Engineer: The target is dUTP diphosphatase, with this sequence: MQLHEEAQLPKEATAGSVGLDLSSISSVEVLPNRIVPTAYMVHTGIALEIPKGYHGKVFLRSSTGAKTKLRLANGTGIIDSDYRGELLLLVENIGQYSEYISKGQRIAQLILEKNEAFKISVVNKLSDTERGTAGIGSTGN

The starting antibody Fv, numbered sequentially along each chain, is: VH: EVQLVESGGGLVQPGKSLKLSCEASGFTLSDDFMHWVRQAPGRGLESVAYIDIDGSDTKYADAVKGRFTVSRDNAKNLLFLQMNILKSEDTAMYYCARLDRGLLYWGQGTMVTVSS VL: DIQMTQSPSSLPASLGDRVTINCQASQDLIYYLNWYQQKPGKAPKLLIYYVNYLEDGVPSRFSGSGSGRDSSFTISSLESEDIGSYYCQQSKNNLRTFGPGTKLEIK

This is the structural model for those sequences.
């Protein structure tokens, strides 16, 4: 649903991909975190109805991460199926100087994922695995 | 060295048009947001227009909406202000300015006088 | 658009005085607030950006502060070279509007 006349409707990032590009409805100056320690709220001007049983995930586009100092302040945005408000992008600037977002610039993408039902079982022993308790960096990275 | 030089000002009659130019040097114009700011004699600063790096976003003061158009030619490092249907209230020194943590770089201005 | 006001509009002061100029906005600016000095016949000069950061070459007697809709600019000890007009400017919106200005004069 387009909420503003300046909003761009989502498009697939590539043919057959799951990602939909999200764009800013306005040009903005994002101040460095060292100046403004709070995230900047970028308006997309769109709202979505996500089907029951699914949720949305919002990721920064790889080109934005590679070419700018902009990051999503929340890492990955989660959009529940009952959310009807505007999709907002929470950005931060990890650089020394301002970053600029142009109107219509694609900075993030959204994917839909199916919800997985599960129950938590409390146990006194976990099953053995080849990995065991090894974590990040304990096996060679 | 960053420099901005405005030109195209002069005396013009009400209802006529004038086009201002701003030539940038010492930086690539396509890197930054640009502004036109004016100052009537003896008065304060008034923002006139804003344009983003490629011209896809522009904003105008209410007093000039529908009459003025900001544009840019990044290949030539030029910024423009087309002023149509000029009024005596538009009499002012017109500055172009480059955003860098604020309007850090200003030209010397070009004077526009709208008088019969 | 964000409306900006300044007080006072004219400020006579003596050399060595502590001078404060106030700026109010119609909405919360967060840190998107700058201060400019303009001397007669000259283009404006950026003094302070993001509320309280001094631009390179600006004397340390100048300072800024503020929260929400209210900001202030202070000269700790007025010098004769500080005569001129002072403007606050919001940078939260892309059309970066100025306050009406404060004319600082030596009395």
């Amino acid at each position: 649903m387009q909420l503003h006349e300046e909003a761009q409707l989502p498009k697939e990032a590539t043919a057959g991909s799951v990602g939909l590009d999200l764009s800013s409805i306005s040009s903005v100056e994002v101040l460095p975190n060292r100046i403004v320690p709070t995230a900047y709220m970028v308006h997309t001007g769109i709202a979505l109805e996500i089907p029951k049983g699914y949720h949305g995930k919002v990721f920064l586009r790889s080109s934005t991460g590679a070419k700018t100092k902009l990051r999503l302040a929340n890492g990955t945005g989660i959009i529940d199926s009952d959310y009807r408000g505007e999709l907002l992008l929470l950005v931060e600037n990890i650089g020394q100087y301002s970053e600029y977002i142009s109107k219509g610039q694609r900075i993030a993408q959204l994917i839909l994922e199916k919800n997985e039902a599960f129950k938590i079982s409390v146990v006194n022993k976990l099953s053995d695995t080849e990995r065991g308790t090894a974590g990040i960096g304990s096996t060679g990275n | 060295e960053v420099q901005l030089v405005e030109s195209g000002g002069g005396l013009v009659q009400p209802g006529k048009s004038l086009k201002l130019s701003c030539e940038a040097s010492g930086f690539t114009l396509s890197d930054d947001f640009m502004h036109w700011v004016r100052q009537a004699p003896g008065r304060g600063l008034e923002s006139v227009a804003y344009i983003d790096i490629d011209g896809s976003d522009t904003k105008y003061a209410d007093a000039v909406k529908g009459r003025f158009t900001v544009s840019r030619d990044n290949a030539k490092n030029l910024l423009f202000l087309q002023m149509n249907i000029l009024k005596s209230e538009d009499t002012a020194m017109y500055y172009c300015a480059r955003l860098d943590r604020g309007l850090l770089y200003w030209g010397q201005g070009t004077m526009v006088t709208v008088s019969s | 658009d964000i409306q900006m006001t300044q007080s006072p509009s004219s400020l006579p002061a003596s050399l060595g005085d502590r001078v404060t100029i106030n700026c109010q906005a119609s909405q919360d600016l967060i840190y998107y607030l700058n201060w400019y000095q303009q001397k007669p016949g000259k283009a404006p000069k950026l003094l302070i950006y993001y509320v309280n950061y001094l631009e390179d070459g600006v004397p340390s007697r100048f300072s800024g502060s503020g929260s929400g809709r209210d900001s202030s600019f202070t000269i700790s000890s007025l010098e004769s070279e500080d005569i001129g007009s002072y403007y606050c400017q919001q940078s939260k919106n892309n059309l970066r509007t100025f306050g009406p200005g404060t004319k600082l004069e030596i009395k």

Analyst: Every structure and outcome here is a computed prediction, and none has been checked by experiment.

Engineer: The first round combines VH I53V with VL Y32L and N94E. Does predicted binding rise?

Analyst: The starting design has no reliable placement on the target, so the old residues' contacts are unknown. Predicted binding falls. The variant cannot be placed either, leaving no structural explanation, and the starting design remains our template.

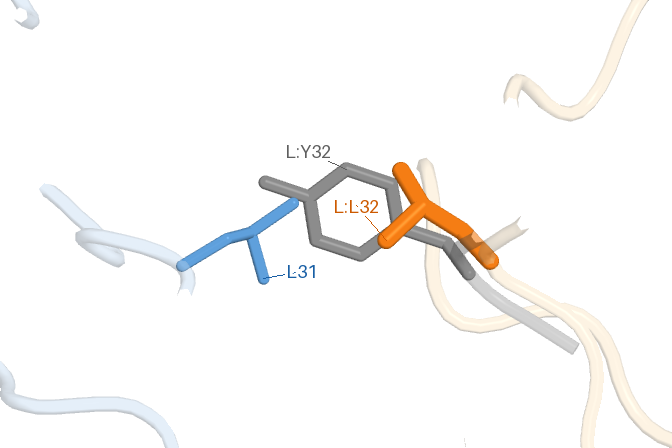
VL Y32L near target Leu31, with the old binder laid onto the new pose, the old side chain gray, the new one orange and the target blue. The close-ups each come from a single predicted structure, whose polar contacts are dashed; the text follows the consensus of the predictions, so the two can differ.

Engineer: Is VH F33M, in CDR-H1, predicted to improve on the template?

Analyst: VH Phe33 has no assignable partners, and no, this is a predicted step backward. The pose stays uncertain, though a flexible methionine may be a poor substitute for a flat ring here.

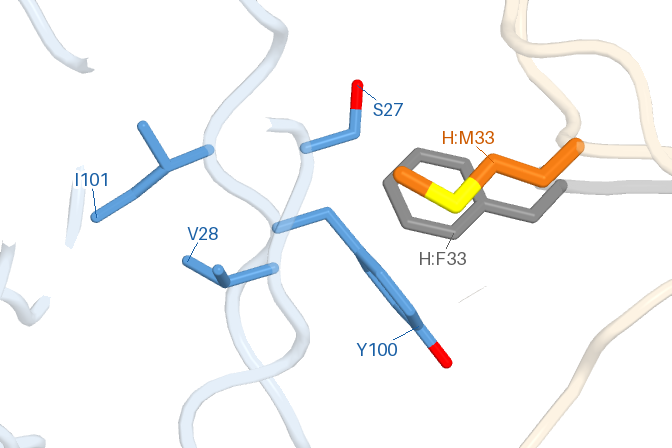
VH F33M with target Ser27, Val28, Tyr100 and Ile101.

Engineer: Would VH F33L together with VL R96H hurt the binder's grip?

Analyst: Again the old contacts are unknown, but yes, binding is expected to weaken. With two mutations and no dependable pose, I can't assign the cause.

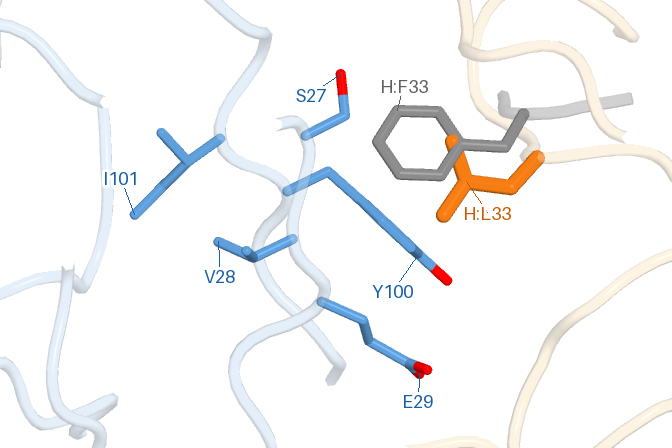
VH F33L with target Ser27, Val28, Glu29, Tyr100 and Ile101.

Engineer: What happens to binding with VH R101H, in CDR-H3?

Analyst: VH Arg101 has no defined contacts in the template. Predicted binding goes up sharply, and this becomes the new template. The binder now takes a definite pose, with VH His101 lying against target Tyr97 and making a backbone hydrogen bond to target Tyr100. A compact ring probably fits beside these tyrosines better than a long, charged arginine.

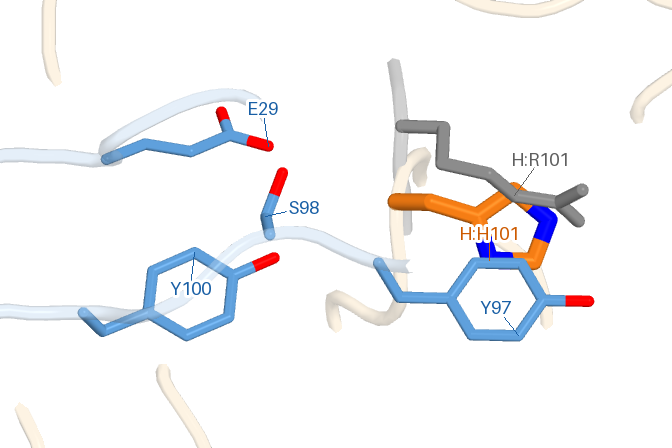
VH R101H with target Glu29, Tyr97, Ser98 and Tyr100.

Engineer: Next door, VH Asp100 only grazes target Tyr100. If VH D100W were built, would it beat the template?

Analyst: Probably not; it is predicted to fall far short. The pose becomes uncertain again, so no contacts explain the drop. This template may not accommodate the bulky indole.

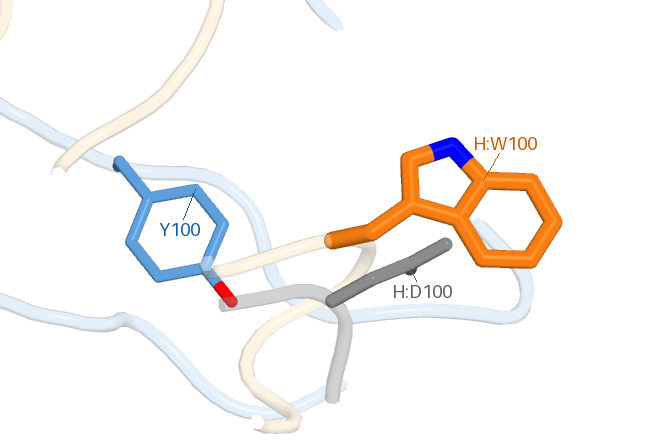
VH D100W near target Tyr100, with the variant laid onto the earlier design's pose.

Engineer: Now take VH I53F and D54S, in CDR-H2. VH Ile53 rests on target Ser102, while VH Asp54 has no lasting contact. Is the result a worse binder?

Analyst: No, it is predicted to bind better, and both mutations join the template. VH Phe53 touches target Tyr100 and Ser102 and makes a backbone hydrogen bond to that serine, which VH Asp52 now also presses against. The larger ring plausibly helps by reaching the tyrosine, but removing the neighboring charge could matter too.

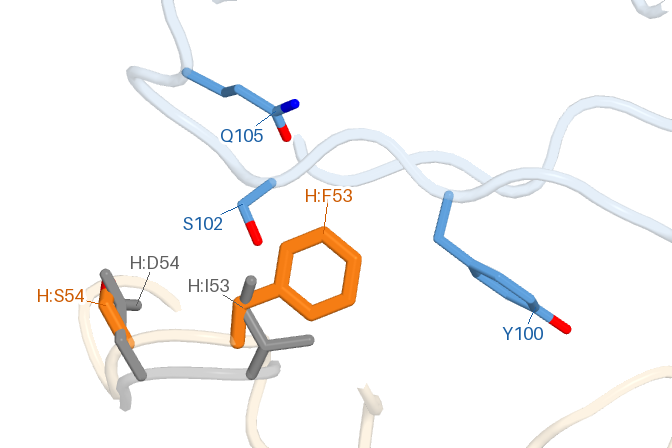
VH I53F and D54S with target Tyr100, Ser102 and Gln105.

Engineer: Does binding rise after VH L99V with VL Y49I and Y50M?

Analyst: VH Leu99, in CDR-H3, sits against target Tyr100, and the framework residue VL Tyr49 against target Tyr97. VL Tyr50, in CDR-L2, covers target Leu31, Pro32 and Ile35 and hydrogen bonds to target Ser98 through that residue's backbone and side chain. Predicted binding falls steeply, so the template stands. No trustworthy pose remains. Shortening the leucine and removing two rings with their hydroxyls likely costs both packing and hydrogen bonds, though each mutation's share is unknown.

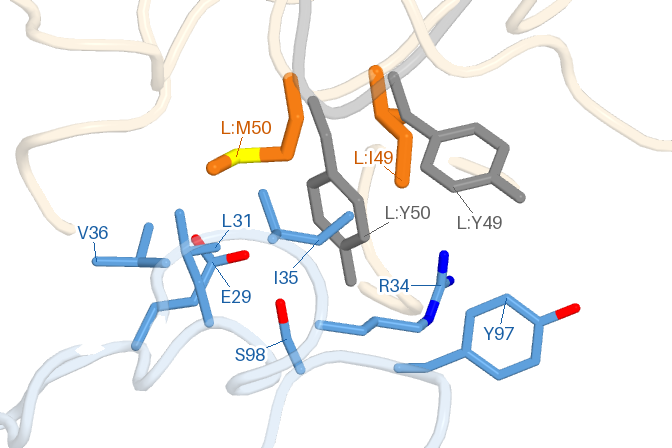
VL Y50M and Y49I with target Leu31, Ile35, Tyr97 and Ser98, the variant laid onto the earlier design's pose.

Engineer: Is VH D32Y and D100W, plus VL N93S, predicted to be an improvement?

Analyst: VH Asp100 makes a backbone hydrogen bond to target Tyr100 in this template. VH Asp32 in CDR-H1 and VL Asn93 in CDR-L3 have no regular partners. Yes, it is a predicted improvement, and all three carry forward.

VH Trp100 leans on target Tyr97, and VH His101 regains its backbone bond to target Tyr100. The other two new residues make no persistent contact. Meanwhile, VH Phe53 lets go of target Ser102, and VH Asp52 loses a hydrogen bond to target Ser27. Aromatic packing may outweigh those losses, but D100W alone does badly on the earlier template, so any benefit seems to depend on its companions or the altered CDR-H2.

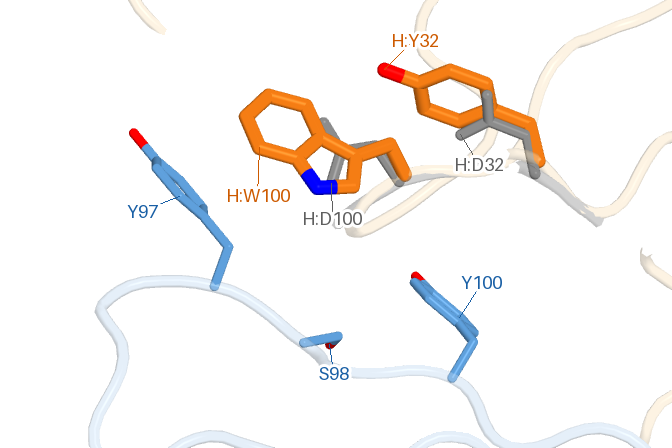
VH D100W and D32Y with target Tyr97, Ser98 and Tyr100.

Engineer: VH Phe33 now contacts target Ser27 and Tyr100, and VH Tyr50, in CDR-H2, hydrogen bonds to that serine. Would VH F33M with Y50A hurt the grip?

Analyst: Yes, it is expected to weaken binding greatly, and neither is kept. VH Met33 still reaches target Tyr100, but neither new residue holds target Ser27. VH Asp52 also loses target Ser102, and VH Asp57 loses its salt bridge to target Lys103. The two rings probably help seat this whole side of the interface.

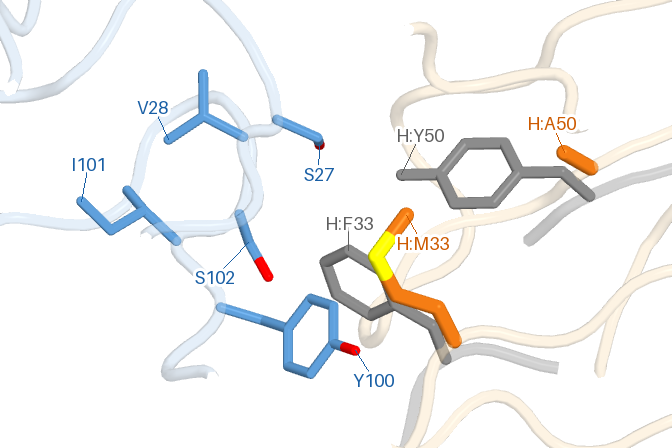
VH F33M and Y50A with target Ser27, Val28, Tyr100, Ile101 and Ser102.

Engineer: VL Tyr49 still lies against target Tyr97. What happens with VL Y49W?

Analyst: Predicted binding goes down, so the tyrosine stays. VL Trp49 keeps target Tyr97 and adds target Ile35. However, its neighbor VL Tyr50 picks up target Glu29 while losing target Pro32 and the bond to the backbone of target Ser98. The wider ring seems to nudge that neighbor into a less useful position.

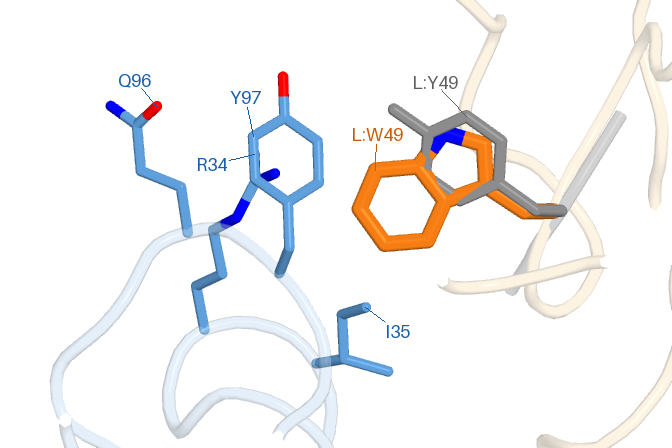
VL Y49W with target Arg34, Ile35, Gln96 and Tyr97.

Engineer: VL Asn94, in CDR-L3, touches target Ser27 and hydrogen bonds to its backbone. Would VL N94H, if built, beat the template?

Analyst: Probably not; it falls short in the predictions. VL His94 keeps both contacts, and VH Asp52, Phe53 and Ser56 gain hydrogen bonds to target Ser27, Ser102 and Lys103, respectively. But the salt bridge from VH Asp57 to target Lys103 disappears, and VL Tyr32 releases target Glu29. The bulkier histidine may shift the binder, trading better interactions for poorer ones.

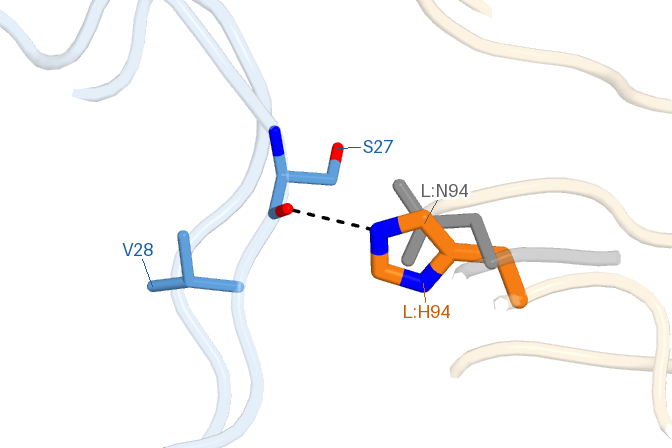
VL N94H with target Ser27 and Val28.

Engineer: Back at VL Tyr49, the partner of target Tyr97, is the binder worse than the template after VL Y49P?

Analyst: Yes, it is predicted to bind far worse. VL Pro49 has no stable target contact. VL Tyr50 again loses target Pro32 and the backbone of target Ser98, and VL Tyr32 stops packing against target Glu29. New hydrogen bonds, from VL Tyr50 to target Glu29 and VL Tyr53 to the backbone of target Arg34, apparently don't compensate. Proline removes the aromatic surface and may distort the entry into CDR-L2.

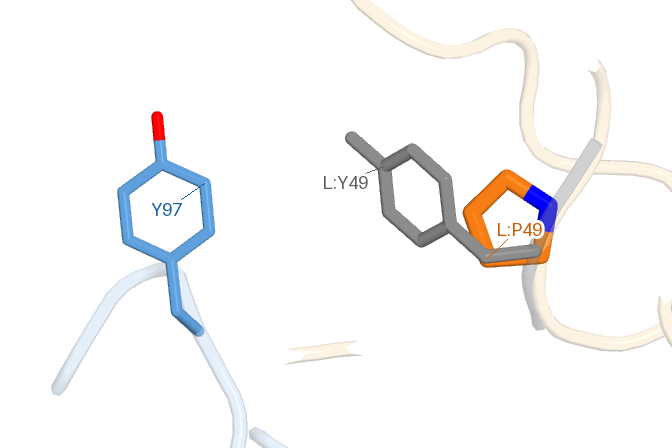
VL Y49P with target Tyr97.

Engineer: Does binding rise after VH F33D with VL Y31V?

Analyst: In the template, VH Phe33 spans target Ser27 and Tyr100, while VL Tyr31, in CDR-L1, covers target Ile35 and Val36. Computed binding falls heavily, and the variant has no convincing placement. Aspartate likely puts a charge where a ring fits, and valine may be too short for the hydrophobic patch, but their effects can't be separated.

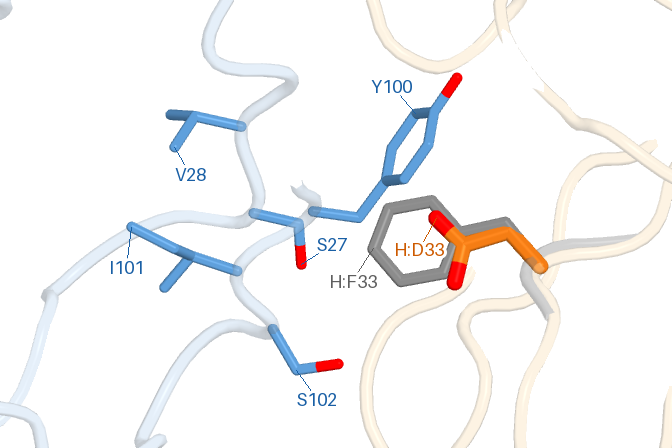
VH F33D with target Ser27, Val28, Tyr100 and Ser102, the variant laid onto the earlier design's pose.

Engineer: Is VH F53I with VL Y50L predicted to improve on that same template?

Analyst: VH Phe53 rests on target Tyr100, and VL Tyr50 holds target Leu31, Pro32, Ile35 and Ser98. No, this is a large predicted step backward, with an unresolved pose. Leucine cannot supply the tyrosine's side-chain hydrogen bonds. Since an earlier template docks with VH Ile53, the VL mutation is the likelier cause, though it isn't isolated.

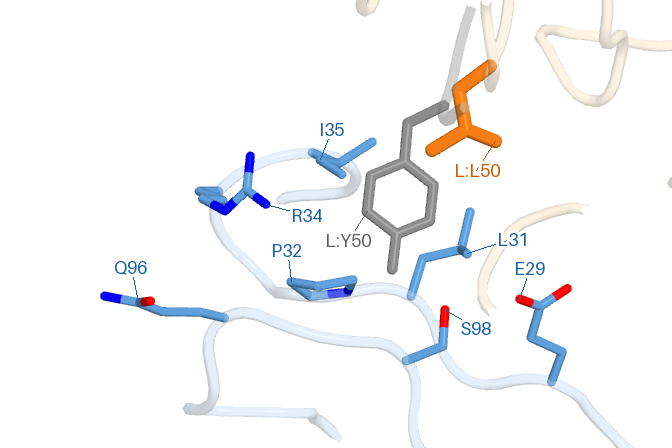
VL Y50L with target Leu31, Pro32, Ile35 and Ser98, the variant laid onto the earlier design's pose.

Engineer: Which design comes out best overall?

Analyst: The round eight template, carrying VH D32Y, I53F, D54S, D100W and R101H with VL N93S. It is predicted to bind far better than the start, with a confidently modelled interface. Its sequence is: VH: EVQLVESGGGLVQPGKSLKLSCEASGFTLSDYFMHWVRQAPGRGLESVAYIDFSGSDTKYADAVKGRFTVSRDNAKNLLFLQMNILKSEDTAMYYCARLWHGLLYWGQGTMVTVSS VL: DIQMTQSPSSLPASLGDRVTINCQASQDLIYYLNWYQQKPGKAPKLLIYYVNYLEDGVPSRFSGSGSGRDSSFTISSLESEDIGSYYCQQSKSNLRTFGPGTKLEIK

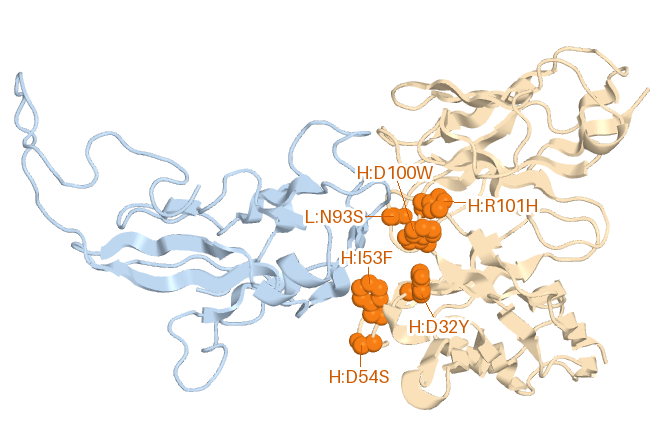
The final complex, with the target pale blue, the binder pale orange and side chains that differ from the start as orange spheres.

Engineer: So what does this target want from a binder?

Analyst: The predictions favor rings around target Tyr97 and Tyr100. VH His101, VH Trp100 and VL Tyr49 meet the first, while VH Phe33 and Phe53, helped by VH Leu99, meet the second. Only the histidine's benefit is shown on its own, and the tryptophan depends on context.

They also favor tyrosines at VL 31, 32, 50 and 53 over the hydrophobic patch of target Leu31, Pro32, Ile35 and Val36, with VL Tyr50 bonding to target Ser98. Polar partners complete the modelled site: VH Tyr50, VH Asp57 and VL Asn94 for target Ser27, VH Asp52 for target Ser102, and salt bridges from VH Asp57 to target Lys103 and VL Arg96 to target Glu29.

The predictions disfavor stripping the ring from VH 33 or VL 49, and combinations that remove either chain's Tyr50. They also disfavor extra bulk at VL 49 or 94, where new contacts come at the expense of existing ones.